Side-chain swaps in a minibinder against acetolactate synthase

This site on an acetolactate synthase from Alphaproteobacteria poses a problem of mixed chemistry. Aromatic rings lie close to acidic side chains, and the surface runs from a helix across strands into loops, so a binder has to cover greasy patches while accommodating charges and exposed backbone.

The target sequence was: MRGAWAVALLTVSPAFGQELVPVPSGQPVTLQDVVLNAPGPAGLTARFRFVAPQIARFGGTIDFETAVADMDHLCATYALPRIDTITGPRPAEVVISLSDRPVEFGVITPEATQFFEAYSIQDGTCVWEAF

The starting minibinder, 65 residues long, was: SIETLKKIQRKLVSELMNLDDQYSGAKQLSKEEQAAAKRIIATLKALLRALYAFIEALEKIEKGQ

Here is the predicted structure of the unmutated complex.
Amino acid sequence: MRGAWAVALLTVSPAFGQELVPVPSGQPVTLQDVVLNAPGPAGLTARFRFVAPQIARFGGTIDFETAVADMDHLCATYALPRIDTITGPRPAEVVISLSDRPVEFGVITPEATQFFEAYSIQDGTCVWEAF
Amino acid sequence: SIETLKKIQRKLVSELMNLDDQYSGAKQLSKEEQAAAKRIIATLKALLRALYAFIEALEKIEKGQ
């Protein structure tokens, strides 16, 4: 009697949101998702939600001030080119968020470290908004 | 310093956006609780706009002197 073949476990290749996105600090950043047409302070908003493990309160090396530069860069270089390829109404506002771990939208997750910035789009540029 | 106030402002805006994102539409909250959170967040946003105006006034005093 021949031995049974070991069935190889299916390995699911990492797919969307696993590719590193370059930022000025050099920290690893990946896109989690984009939430469109969510209510926002300036009306129609595109929320680009990223995972950046190095912002974590414990074990992380990236503070908020450093992360601000990364988020400014993500708005200008990642979000702006992509809002022109999105079907539907063009957003008036972009929100960039970083989270030290994946976070479900609309779920209270107090253990996660998250940073947020909002931008209006003016003449093809991101302009930081304070409400 | 004015620079320090601006850094604090940017951090506070980020924290309030985090609260808004988590609480204003949170699945774990009732519709009444979501509405209460939205009212509280709106009040906090108004306070941050006042901080912005205060910082702007300080800048004008510093430049106009």
């Amino acid at each position: 009697m021949r031995g049974a073949w070991a069935v190889a476990l299916l390995t699911v290749s990492p797919a969307f949101g696993q590719e590193l996105v370059p930022v000025p600090s050099g920290q690893p950043v990946t896109l989690q998702d984009v939430v469109l047409n969510a209510p926002g302070p300036a009306g129609l908003t595109a929320r680009f939600r990223f995972v950046a493990p190095q912002i974590a309160r414990f074990g992380g090396t990236i503070d908020f001030e450093t992360a601000v530069a990364d988020m400014d860069h993500l708005c200008a270089t990642y979000a702006l080119p992509r809002i022109d390829t999105i079907t539907g109404p063009r957003p008036a506002e972009v929100v960039i968020s970083l989270s030290d771990r994946p976070v479900e939208f609309g779920v209270i997750t107090p253990e996660a470290t998250q940073f947020f910035e909002a931008y209006s789009i003016q003449d093809g540029t991101c302009v930081w908004e304070a409400f | 310093s004015i620079e320090t106030l601006k850094k604090i402002q940017r951090k506070l805006v980020s924290e309030l956006m985090n609260l808004d994102d988590q609480y204003s539409g949170a699945k774990q909250l009732s519709k009444e609780e979501q509405a209460a959170a939205k009212r509280i967040i709106a009040t906090l946003k108004a306070l941050l706009r006042a901080l912005y105006a205060f910082i702007e006034a300080l800048e004008k005093i510093e430049k106009g002197q």

All structures and outcomes here were computed rather than measured, with each effect on binding inferred from the modelled interface. In the starting model, the binder met the target through its first helix, the following loop and part of its second helix. Each step made one swap in the working design, meaning the best binder so far, and only improvements were carried forward.

The first step swapped R to W at position 10, in the first helix. The arginine lay against target F64, V68 and W128 and formed salt bridges with D72 and E117. The variant underperformed badly in silico, and no reliable bound arrangement emerged. A bulky, neutral indole probably could not stand in for a cation beside those carboxylates.

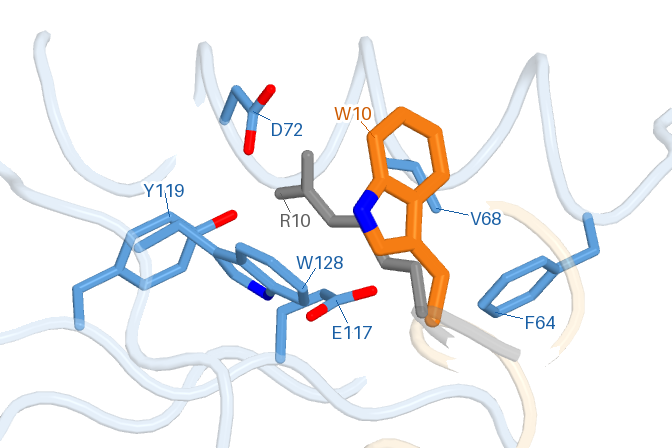
R to W at binder position 10, with the old side chain gray, the new one orange, and target residues including D72, E117 and W128 blue. Each close-up shows one of several predicted models, with close polar atoms joined by dashes; the discussion ignores those that don't recur across predictions.

Next came Q to L at position 28, a loop residue that touched target I108 and hydrogen-bonded to its backbone. The predicted effect was neutral. Leucine made no lasting contact, and binder A26 and L29 also left I108. Meanwhile binder M17 reached target P41 and binder D20 paired with target R47, which may have offset the losses.

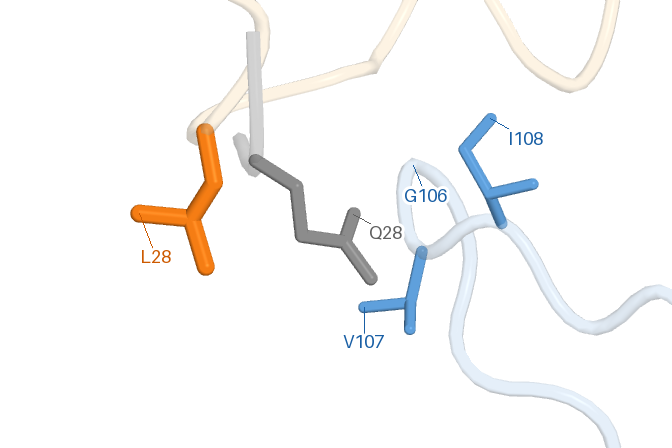
Q to L at binder position 28, beside target G106, V107 and I108.

In the second helix, R to P at position 49 replaced a side chain that only grazed target F131. Predicted binding hardly moved. Proline settled against F131 while binder L16 and K45 lost contact with it, so the packing seems merely to have been redistributed.

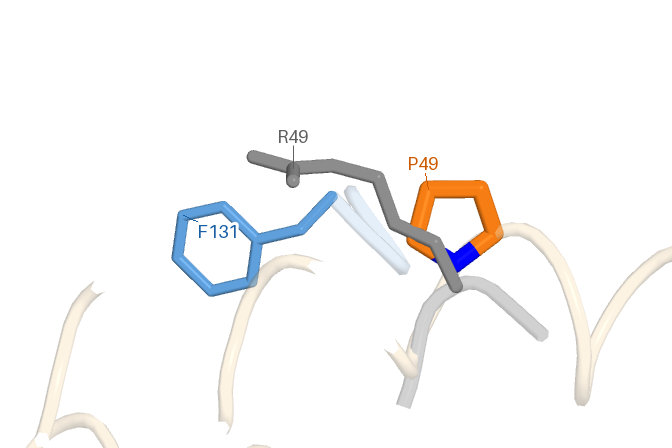
R to P at binder position 49, with target F131.

M to R at position 17 put a charge where the first helix rested on target V95, F116, E117, A118 and F131. The variant performed about as well as the working design in silico. Arginine retained F116 and A118 and formed a salt bridge with target E93, perhaps making up for its narrower packing.

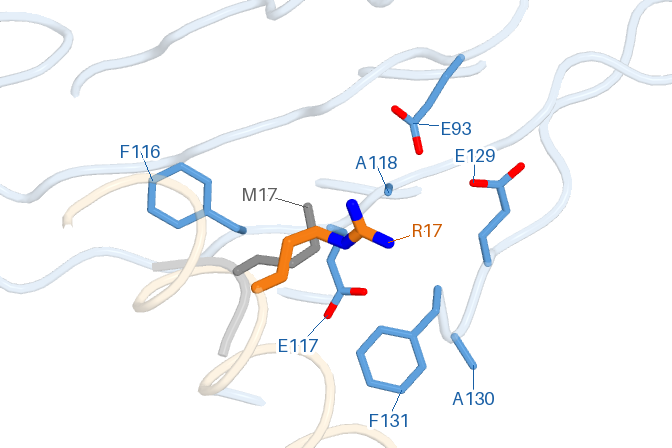
M to R at binder position 17, among target residues including E93, F116, A118 and F131.

R to I at position 49 again replaced the arginine at the edge of target F131. The swap was computed to be neutral. Isoleucine found no consistent partner, suggesting that this position contributed little.

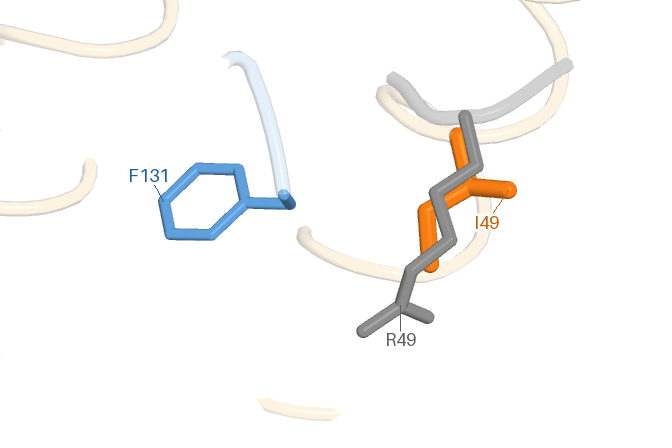
R to I at binder position 49, with target F131.

D to T at position 21 changed a first-helix residue lying against target F105 and F116. The predicted effect was positive, and T21 entered the working design. Threonine touched the same rings. The likely gain was chemical: a carboxylate is costly to strip of water beside phenylalanines, whereas threonine is uncharged and offers a methyl group.

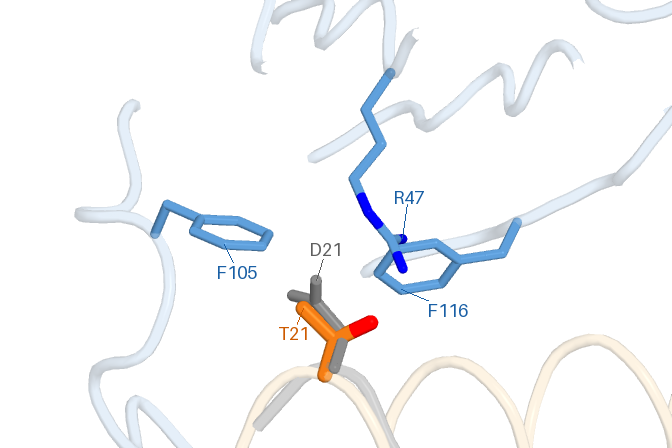
D to T at binder position 21, near target R47, F105 and F116.

One helical turn back, N to L at position 18 replaced an amide resting on target F116. Expected affinity stayed level with that of the T21 design. Leucine touched target Q114 as well as F116, but binder Q28 lost contact with target V107, possibly cancelling any benefit.

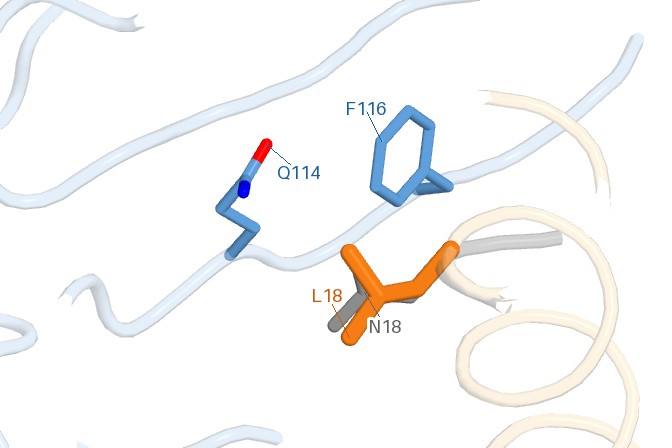
N to L at binder position 18, beside target Q114 and F116.

K to V at position 11 shortened a first-helix side chain that leaned on target F64. This made little difference in silico. Valine still met F64, so the charge appeared dispensable. Elsewhere, binder T21 gained a hydrogen bond to target R47, while binder M17, Q28 and K45 lost their respective contacts with target E117, V107 and F131.

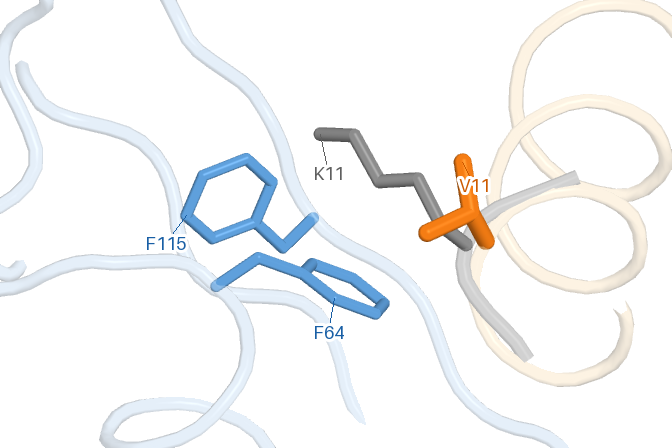
K to V at binder position 11, beside target F64 and F115.

K to N at position 7, early in the first helix, removed a lysine that lay along target E65 and formed a salt bridge with it. The result was a comparable predicted binder. Asparagine scarcely reached E65, and the ion pair may have been worth little, as is common where water competes.

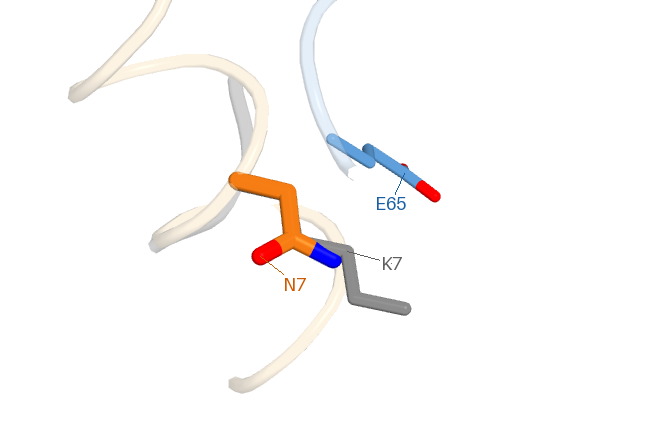
K to N at binder position 7, with target E65.

R to Y at position 10 put a phenol in place of the arginine that bridged target D72 and E117 and touched F64, V68 and W128. The swap was computed to be strongly unfavorable, and the binder could not be placed with confidence. As with tryptophan, aromatic surface apparently could not replace the salt bridges.

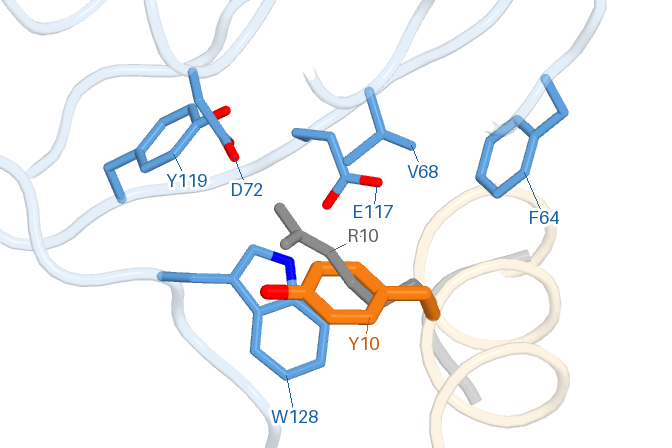
R to Y at binder position 10, among target residues including F64, D72, E117 and W128.

Late in the first helix, Q to E at position 22 altered a residue that touched target I108 and hydrogen-bonded to the backbone of T109. Predicted affinity was essentially unchanged. Glutamate preserved those interactions, adding contact with target V107 and a hydrogen bond to Q114. The cost of partly burying a charge may have absorbed the gains.

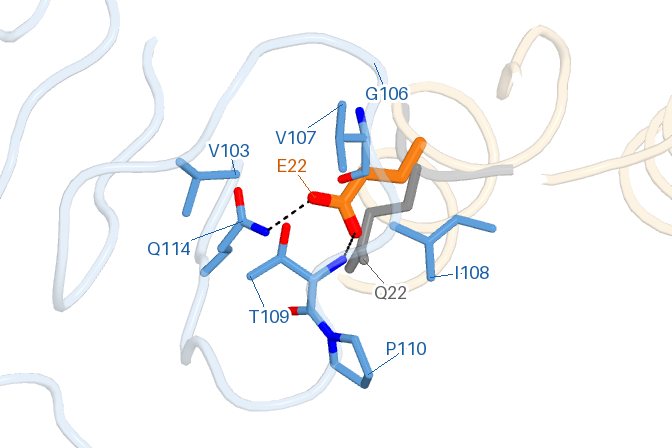
Q to E at binder position 22, near target residues including V107, I108, T109 and Q114.

Q to L at position 22 then exchanged the same glutamine, with its hold on target I108 and T109, for a hydrocarbon side chain. This was a far poorer predicted binder, with no dependable model of the complex. Since glutamate was tolerated, leucine's inability to make a side-chain hydrogen bond is the likely explanation.

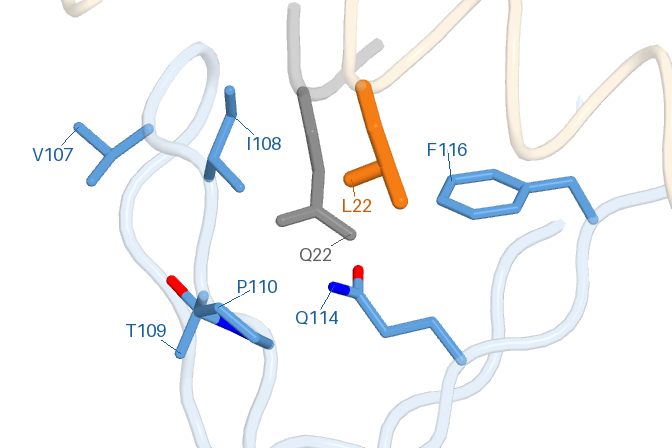
Q to L at binder position 22, near target residues including I108, T109 and Q114.

R to E at position 10 reversed the charge facing target D72 and E117, next to F64, V68 and W128. The predicted effect was sharply negative, and the binding geometry was left uncertain. Repulsion between acids is plausible, although loss of the cation is what all three swaps tried here had in common.

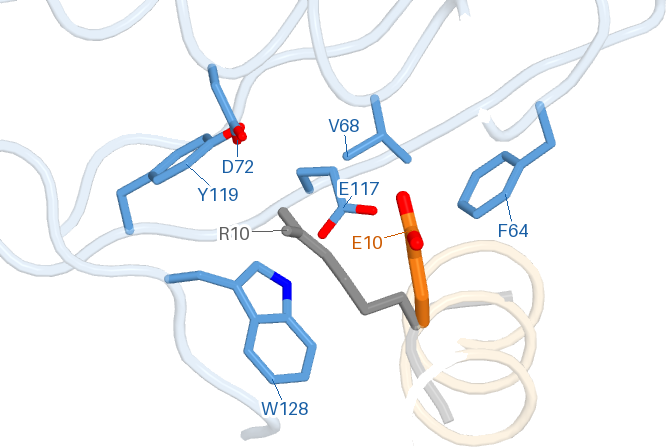
R to E at binder position 10, laid onto the earlier design's pose near target D72, E117 and W128.

L to V at position 16 trimmed a first-helix side chain in contact with target F131. The variant outperformed the working design in silico, so V16 was kept alongside T21. Valine still touched F131. It may have fitted the ring more comfortably, but the contacts do not explain the gain.

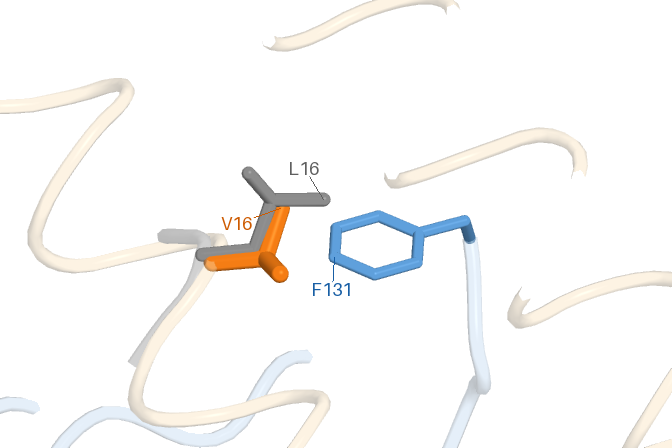
L to V at binder position 16, with target F131.

In the loop, K to P at position 27 replaced a lysine that had paired with target E104 in the starting model but by now only brushed G106. The swap was expected to enhance affinity, and P27 joined V16 and T21. Proline sat against target V107, and its ring may also have steadied the binder's loop in a suitable shape.

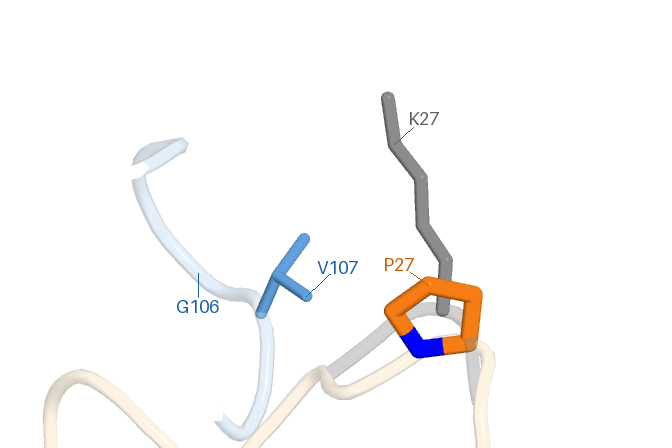
K to P at binder position 27, beside target G106 and V107.

V to N at position 13 introduced an amide where the first helix met target W128, A130 and F131. The computed result was about even with the new working design. Asparagine lost A130 but kept the aromatic contacts and hydrogen-bonded to the backbone of F131, apparently a fair trade.

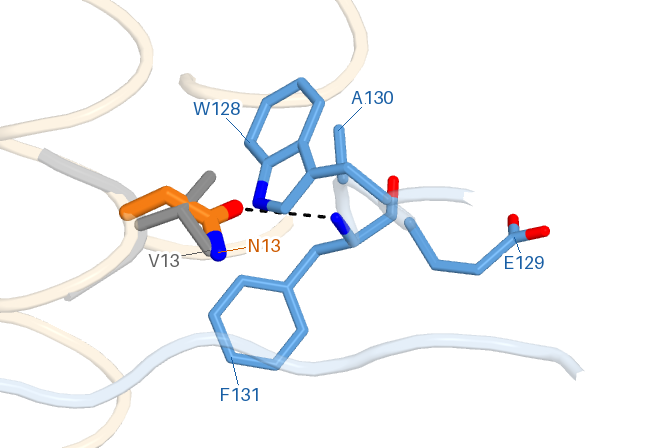
V to N at binder position 13, near target W128, E129, A130 and F131.

A to G at position 26 removed a methyl group through which the binder's loop touched target I108. The swap was expected to reduce affinity greatly. Glycine held no stable contact, and neighbouring binder P27 came away from target V107. Lost packing and a more flexible backbone probably combined to loosen the loop.

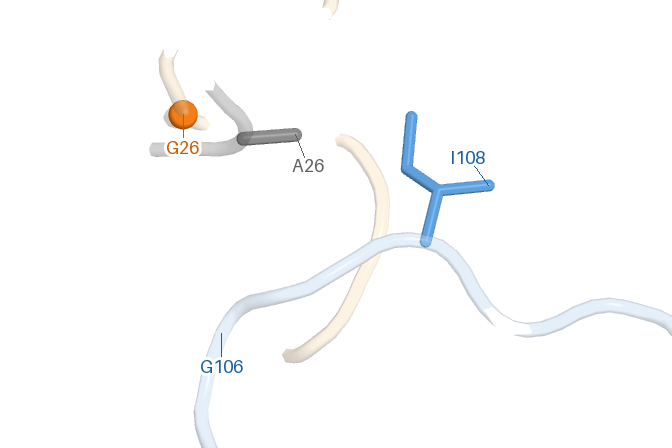
A to G at binder position 26, beside target G106 and I108.

N to S at position 18 shortened the polar residue lying on target F116. The predicted effect was negligible. Serine kept that contact, as leucine had, which suggests a position fairly indifferent to size and polarity.

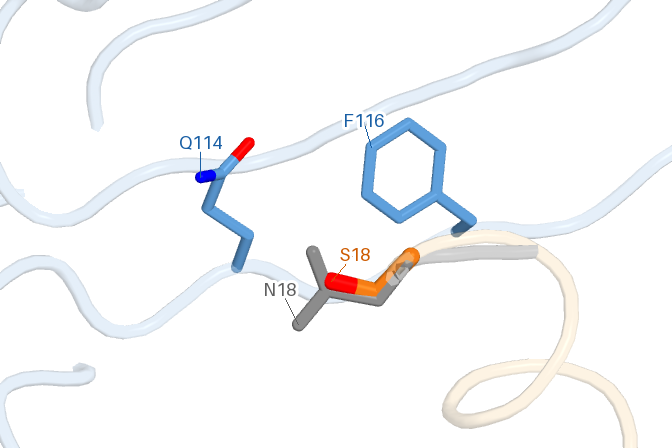
N to S at binder position 18, beside target Q114 and F116.

The best design overall carried L to V at position 16, D to T at position 21 and K to P at position 27. It was a far better predicted binder than the start, with a confidently modelled interface.

Its sequence was: SIETLKKIQRKLVSEVMNLDTQYSGAPQLSKEEQAAAKRIIATLKALLRALYAFIEALEKIEKGQ

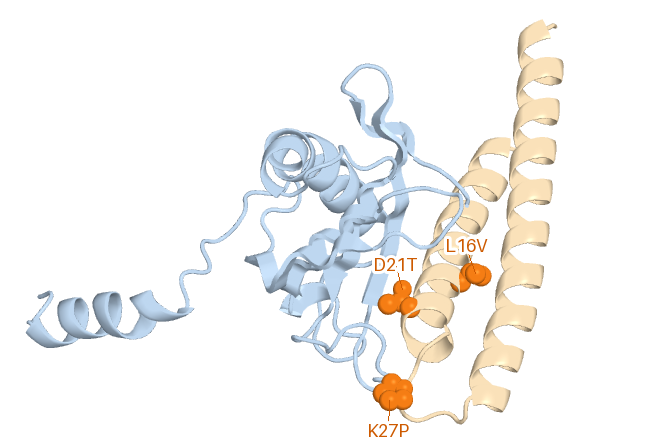
The final complex, with the target pale blue, the binder pale orange and the side chains that differ from the start as orange spheres.

For this target, the predictions favor a helix with polar anchors amid largely nonpolar packing. Binder position 10 wants arginine facing target D72 and E117, and position 22 wants a hydrogen-bonding side chain, glutamine or glutamate, by the backbone of target T109. Compact, uncharged residues suit the aromatic patches: valine at 16 against target F131, and threonine at 21 against F105 and F116. In the binder's loop, alanine at 26 and proline at 27 are favored against target I108 and V107. Binder positions 7, 11, 13, 17, 18, 28 and 49 tolerated the swaps tried without benefiting. The predictions argue against aromatic or acidic residues at 10, leucine at 22 and glycine at 26, and less strongly against aspartate at 21.